Engineer: A tryptophan near the N-terminus stands out at the site on our target, a GrpB family protein from Pseudomonadota. The target sequence is: MPDPDRALLDFPLERLWALFPMRLQAHCAAWQAWYAEEKAQLQTLLGEDALAIHHIGSTAIAGIRAKPIVDILVETPDPAALQRAAKRLDESGYLPMSRSDGRITFNKGYTLQGYAARVFHIHLRLAGDTDEVAFRDLLRSRADLAQAYEALKIRLLAEHAPDRDAYTAGKSAFISASKGKGRGKAC

The starting minibinder, of 69 residues, is: SKATDEEVRRMTPEEKHEYVLELLEEQAYKTFGGSYPELMRMYREAKAAGDDEEMARVWRKIHNRENEL

Predicted complex (target, then binder):
Amino acid sequence: MPDPDRALLDFPLERLWALFPMRLQAHCAAWQAWYAEEKAQLQTLLGEDALAIHHIGSTAIAGIRAKPIVDILVETPDPAALQRAAKRLDESGYLPMSRSDGRITFNKGYTLQGYAARVFHIHLRLAGDTDEVAFRDLLRSRADLAQAYEALKIRLLAEHAPDRDAYTAGKSAFISASKGKGRGKAC
Amino acid sequence: SKATDEEVRRMTPEEKHEYVLELLEEQAYKTFGGSYPELMRMYREAKAAGDDEEMARVWRKIHNRENEL
């Protein structure tokens, strides 16, 4: 039985934007626990193909607002392991998002009804392709840089909201839903 | 391109914003092949051409970038 959420892979952009709004919320301490549980599942699914697993992105940085999507980076030991890991995730209900040389990204929690309660991005990488881990460590160690990162994200969302809003002007419910639902929400 | 801890301590708030922007743009280029304004330009061009497949392809890149940043 095919996973019905795979239909999302063929959705037009305006429907995807309506289903998956971009919003920031206050840091939620539960994200660390979501990561820990998902890491354990990834270790079980991938075995030796998961050389290392890391919590990355803004949900890994306490004290700043983040999109409530937990980013996980998985180092695989070689290209064959990367492809085996990708196949295993695809077979386990993760949806492919992007693929480039040595990098494959999946999601868990994108559904035909929008975001599930817990949402993850899984970044499969070759070992050593971990700039995001170093970036996380920098921001964890430097609260002033973490605040600059938050301010930059807020500015980028504000700069691009008019373009996104103008594109979807005939989708007024979509625009209202995108602006109203994520504002000020705690986890 | 990465600054030392001491160099970061000496930055003004605006310099820190520019430094973090630089790191984010570098990561975005490695991951998605373009900056957000560039990806939005590509999307608008694909829409003007009526190229639904290119629109969907570019949106997936935009969505991945926005959620990682």

Analyst: All structures and binding effects here are computed, not measured. Each trial is compared with the current lead, initially that starting design, which has no reliably predicted pose.

Engineer: I'm tempted to drop Val20Met + Leu23Gln. Would we miss a better binder?

Analyst: No, drop it; predicted binding declines. Both changes sit in the binder's second helix, but neither design docks convincingly, so contacts can't explain the result.

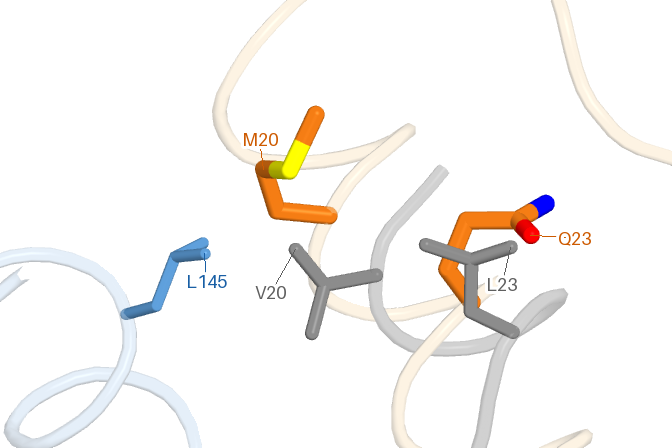
Val20Met + Leu23Gln near target Leu145, with the old binder laid onto the new pose, old side chains gray, new ones orange and target residues blue. Only one of the repeated predictions is pictured each time, with dashes for its possible hydrogen bonds; the text goes by what most predictions agree on, which may be fewer bonds.

Engineer: Give me a call on Tyr36Ser: keep, cut, or indifferent?

Analyst: Cut; modelled binding worsens. The binder's third helix loses an aromatic ring, though again there is no trustworthy pose to interpret.

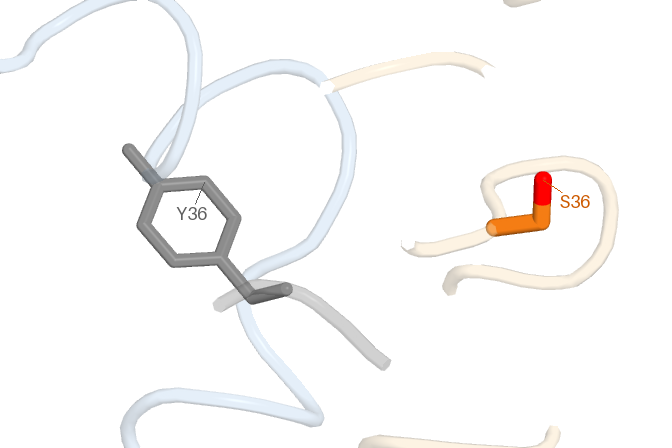
Tyr36Ser, with the old binder laid onto the new pose and no target residue close enough to draw.

Engineer: Would swapping the current lead for Gln27Met + Asn67Ser + Glu68Tyr improve our hit?

Analyst: Yes, a large predicted improvement, and it becomes the current lead. A definite pose emerges. Binder Met27, in the second helix, rests against target Asp131, Glu132 and Phe135. Binder Ser67, in the fourth, touches target Met22 and makes a backbone hydrogen bond to Lys67. In the binder's tail, Tyr68 lies against target His123 and hydrogen-bonds to Glu132, an acid that might have repelled the old glutamate. The changes come together, so they share the credit.

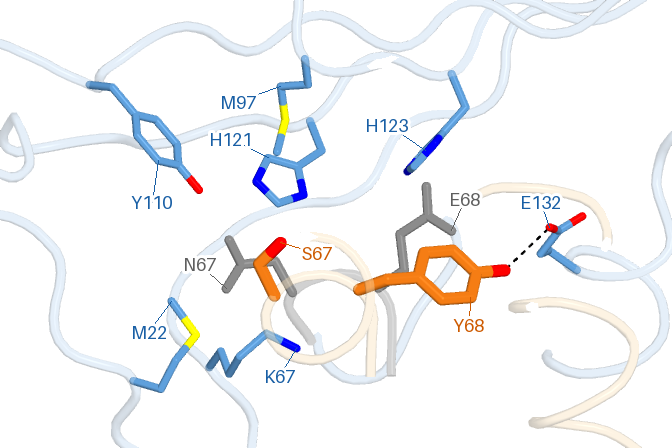
Asn67Ser + Glu68Tyr with target Met22, Lys67, His123 and Glu132.

Engineer: Would dropping Met27Leu + Leu69Gly cost us a better binder?

Analyst: No; predicted binding falls sharply, and the pose becomes uncertain. Branched leucine may fit less well than flexible methionine beside target Phe135. Binder Leu69 only grazes the target, but glycine could loosen the tail. Either change could be responsible.

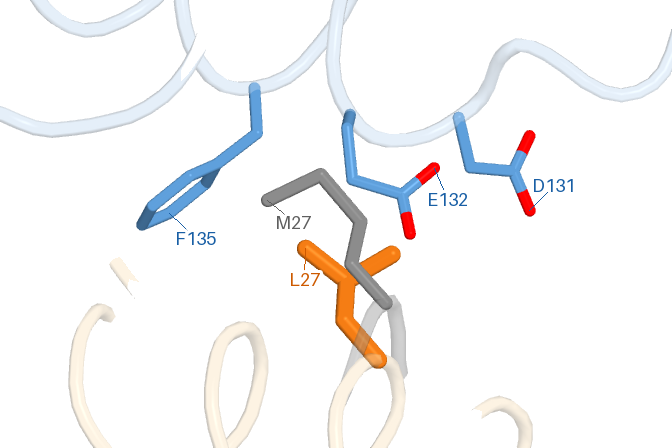
Met27Leu with target Asp131, Glu132 and Phe135.

Engineer: Keep, cut, or indifferent on Lys30Met + Gly50Leu + Tyr68Thr?

Analyst: Cut; computed binding is far worse, with no dependable pose. The binder gives up Lys30's salt bridge to target Asp131 and the ring that reaches target His123 and Glu132. Its Gly50, in a loop, has no lasting contact to lose.

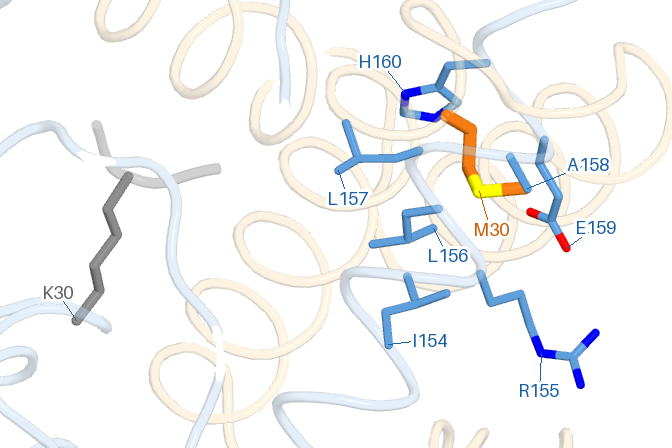
Lys30Met, with the variant laid onto the earlier pose and target Ile154 through His160 drawn.

Engineer: Would moving to Tyr68Gln alone improve our hit?

Analyst: No, a predicted setback. Glutamine hydrogen-bonds to target His123 and makes a backbone hydrogen bond with Tyr149, but loses Glu132. I infer that tyrosine's ring and hydroxyl suit this spot better than a flexible amide.

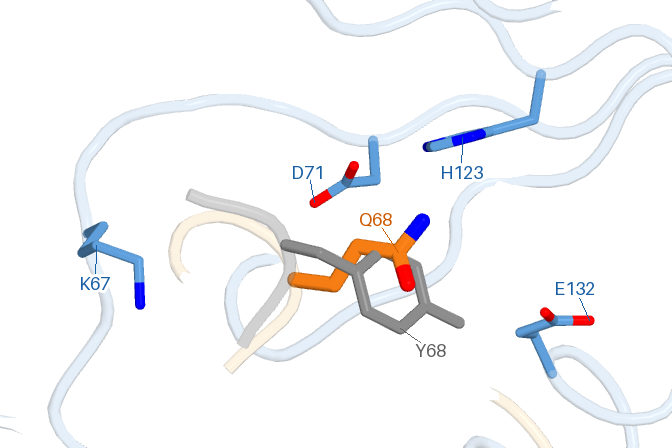
Tyr68Gln with target Lys67, Asp71, His123 and Glu132.

Engineer: If I drop Val20Gln + Met40His + Tyr43Trp, do I miss anything?

Analyst: No; expected binding declines steeply, and no clear pose remains. In the current lead, Val20 nestles against target Phe135, Leu145 and Tyr149, while binder Met40 and Tyr43 touch target Asp163 and Tyr167. Burying a polar amide in valine's hydrophobic patch is a plausible cost, though it isn't isolated.

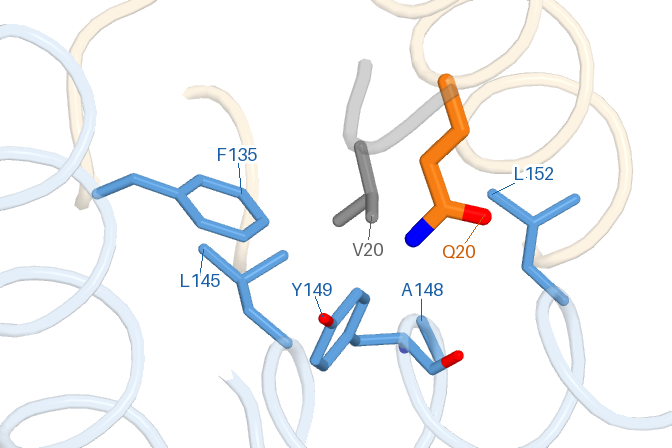
Val20Gln, with the variant laid onto the earlier pose, near target Phe135, Leu145 and Tyr149.

Engineer: What's your call on Trp59Leu + Glu66His + Tyr68Glu?

Analyst: Cut; modelled binding worsens, and the binder shifts. In its fourth helix, Leu59 keeps target Trp17 but loses Leu13. Binder His66 gives up glutamate's salt bridge to target Arg164 and hydrogen bond to His160. Binder Glu68 finds no stable partner, which fits repulsion from target Glu132.

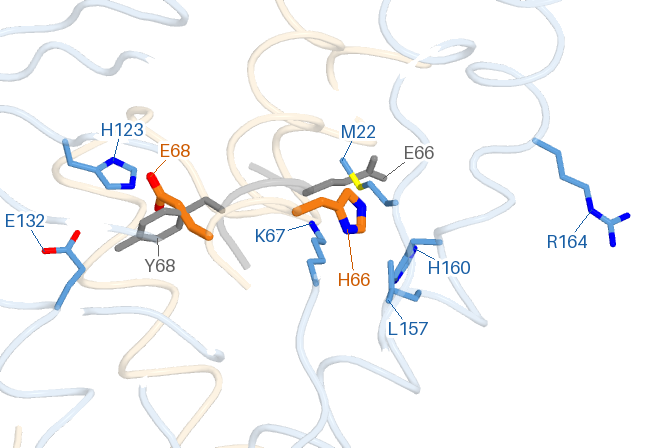
Glu66His + Tyr68Glu with target His123, Glu132, His160 and Arg164.

Engineer: Would swapping the current lead for Met40His + Ser67Trp improve our hit?

Analyst: No, predicted binding worsens. The pose moves, with binder His40, in the third helix, only brushing target His160 where methionine meets Asp163. Tryptophan loses serine's contact with target Met22 and the backbone bond to Lys67. It may be too bulky here, but the two effects can't be separated.

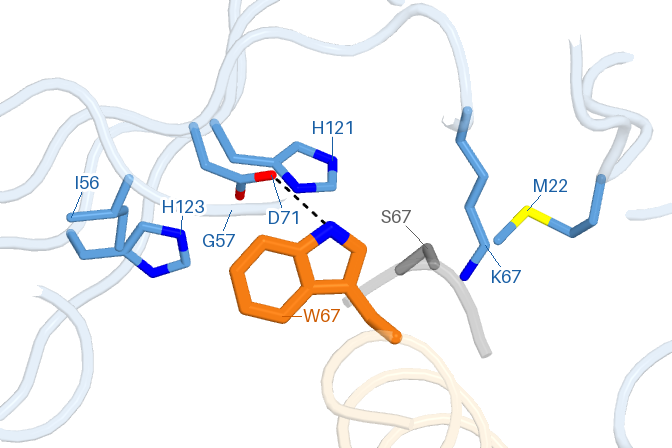
Ser67Trp with target Met22, Lys67, Asp71 and His121.

Engineer: Would dropping Lys30Gln + Tyr68Thr mean missing a better binder?

Analyst: No; predicted binding is far worse, and the pose is unresolved. Neutral glutamine can't make a salt bridge with target Asp131, and threonine is probably too short to reach Glu132. Both trials with Tyr68Thr also remove binder Lys30, so the blame stays shared.

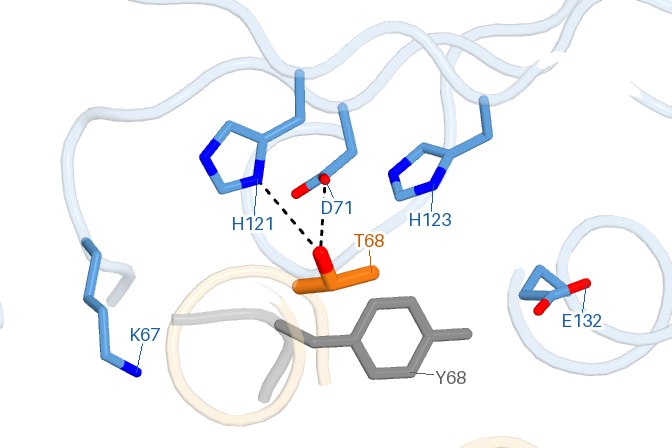
Tyr68Thr with target His121, His123 and Glu132.

Engineer: Keep, cut, or indifferent on Arg60Lys?

Analyst: Indifferent; computed binding is flat, so binder Arg60 stays. Lysine, in the fourth helix, touches target Leu9 and hydrogen-bonds to its backbone, where arginine has no consistent contact. Meanwhile binder Leu24 loses target Phe135, so gains and losses may cancel.

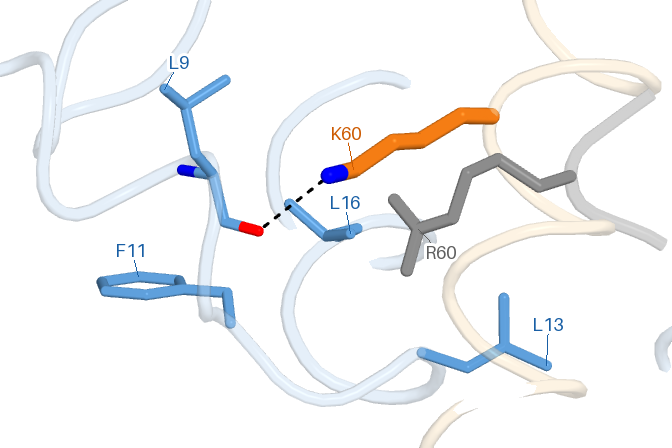
Arg60Lys with target Leu9, Phe11, Leu13 and Leu16.

Engineer: Would swapping in Arg9Asp improve our hit?

Analyst: No, it's predicted to be a lateral move, and the current lead stands. In the binder's first helix, aspartate turns a like-charge encounter with target Arg142 into a salt bridge. However, binder Lys16 now approaches that arginine, perhaps offsetting the benefit.

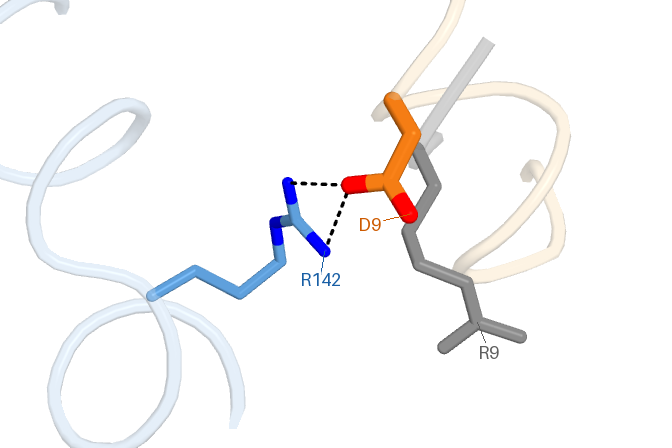
Arg9Asp with target Arg142.

Engineer: Do we lose a better binder by dropping Met27Leu + Tyr36Glu + Gly50Arg?

Analyst: No; expected binding declines. Binder Leu27 meets the same target residues as methionine, and position 50 still makes no lasting contact. Binder Glu36 loses tyrosine's packing against target His160. That is the visible loss, and replacing this tyrosine also hurts in the starting design, but the other changes may contribute.

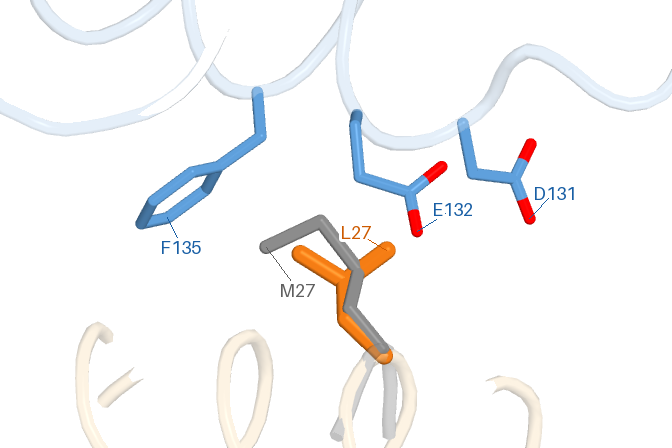
Met27Leu with target Asp131, Glu132 and Phe135.

Engineer: Give me a call on His17Ile.

Analyst: Keep; predicted binding improves greatly, making this the current lead. In the binder's second helix, histidine touches only target Ala148, whereas isoleucine also reaches Ala151, Leu152 and Arg155. A branched hydrocarbon probably suits that largely nonpolar helix face better than a polar ring. Binder Glu14 also gains a salt bridge with target Arg155, and binder Leu69 settles onto target Ile56 and Gly57.

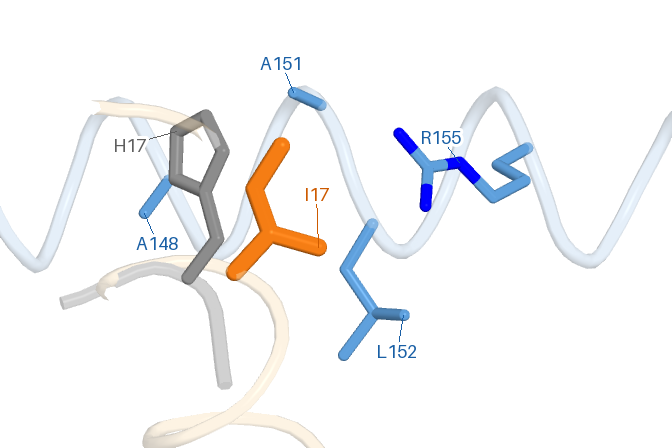
His17Ile with target Ala148, Ala151, Leu152 and Arg155.

Engineer: Would Ile62Val improve on the current lead?

Analyst: No, a modelled setback. Both side chains merely skim the target from the fourth helix, so direct contacts explain little. Neighbouring binder His63 loses its hydrogen bond and packing with target Tyr110, suggesting an indirect cost.

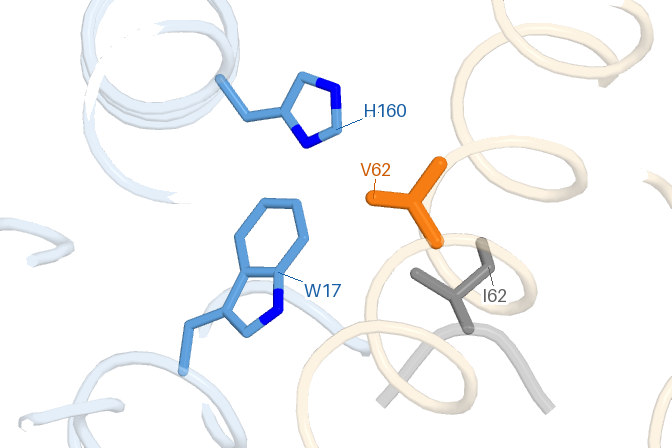
Ile62Val with target Trp17 and His160.

Engineer: I'm tempted to drop Arg9Glu + Lys16His + Phe32His. Would that be a loss?

Analyst: No; predicted binding is much worse. Binder Glu9 pairs with target Arg142 but sits near acidic Asp144, and binder His16 loses lysine's salt bridge to that aspartate. Binder His32 loses a faint contact with target Ser98, while neighbouring binder Thr31 loses hydrogen bonds to target Ser100 and Arg125. These polar losses may add up.

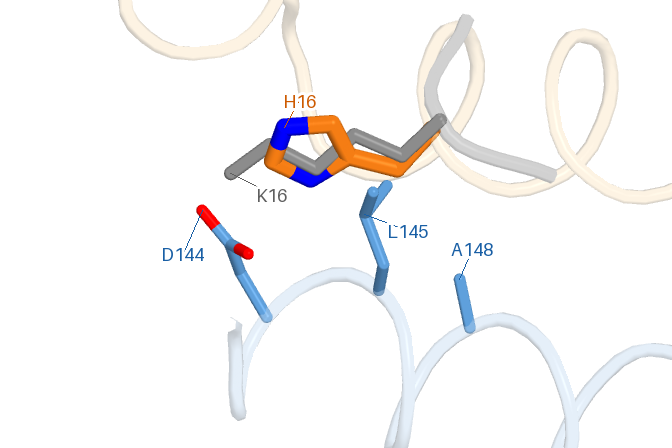
Lys16His with target Asp144, Leu145 and Ala148.

Engineer: Keep, cut, or indifferent on Ser67Asn?

Analyst: Keep; computed binding improves, and this becomes the current lead. Asparagine packs against target Lys67 and Ile69, in place of serine's Met22 contact and backbone bond. Its modest extra reach may help. This restores the starting residue, so serine probably didn't drive the earlier joint gain.

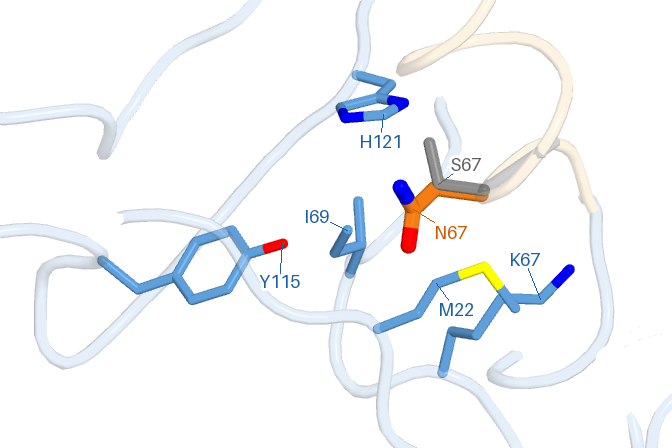
Ser67Asn with target Met22, Lys67, Ile69 and Tyr115.

Engineer: Would swapping to Arg9Asp + Trp59Ala improve our hit?

Analyst: Yes, a predicted improvement, and both changes carry forward. Binder Asp9 and Asp5 form salt bridges with target Arg142. Binder Ala59 sits on target Pro12 and Leu13, where tryptophan meets Leu13, Leu16 and Trp17. Less bulk may let the fourth helix seat better. Arg9Asp alone is flat on an earlier lead, but the alanine is never tested separately.

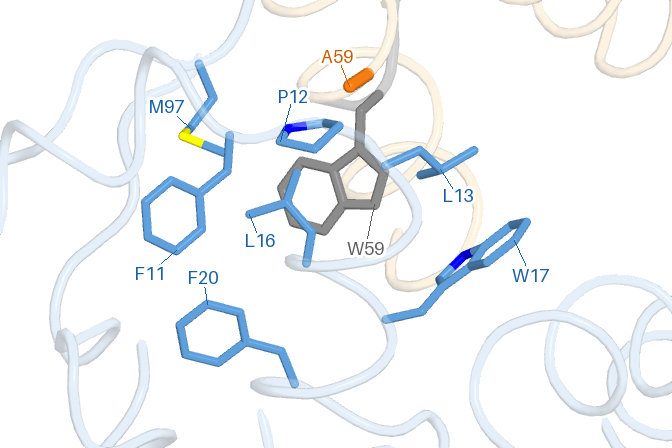
Trp59Ala with target Pro12, Leu13, Leu16 and Trp17.

Engineer: Which design ranks best overall?

Analyst: That one, which is predicted to bind far better than the start and has a confident interface. It carries Arg9Asp + His17Ile + Gln27Met + Trp59Ala + Glu68Tyr: SKATDEEVDRMTPEEKIEYVLELLEEMAYKTFGGSYPELMRMYREAKAAGDDEEMARVARKIHNRENYL

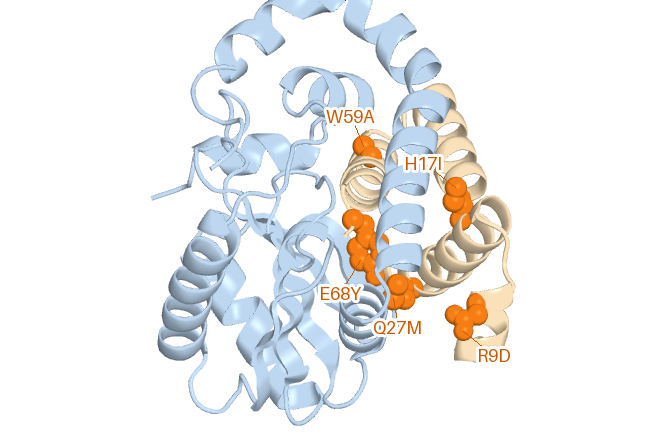
The final complex, with the target pale blue, the binder pale orange and side chains that differ from the start as orange spheres.

Engineer: So what does this target want from a binder?

Analyst: The predictions favor a hydrophobic face on the binder's second helix: Ile17 against target Ala148 and Leu152, Val20 against target Phe135, Leu145 and Tyr149, and Met27 beside target Phe135. Near the binder's end, they favor Asn67 against target Lys67 and Ile69, and Tyr68 reaching target His123 and Glu132. Complementary charges line the edge, with binder Lys16 facing target Asp144, binder Glu14 facing target Arg155, and binder aspartates facing target Arg142. A small residue at binder position 59 does well alongside Asp9.

They disfavor trimming binder Tyr36 or Ile62 and replacing Tyr68. On the weaker evidence of combined changes, they also disfavor a polar residue at binder position 20, a bulky one at 67, and the loss of Lys16 or Lys30.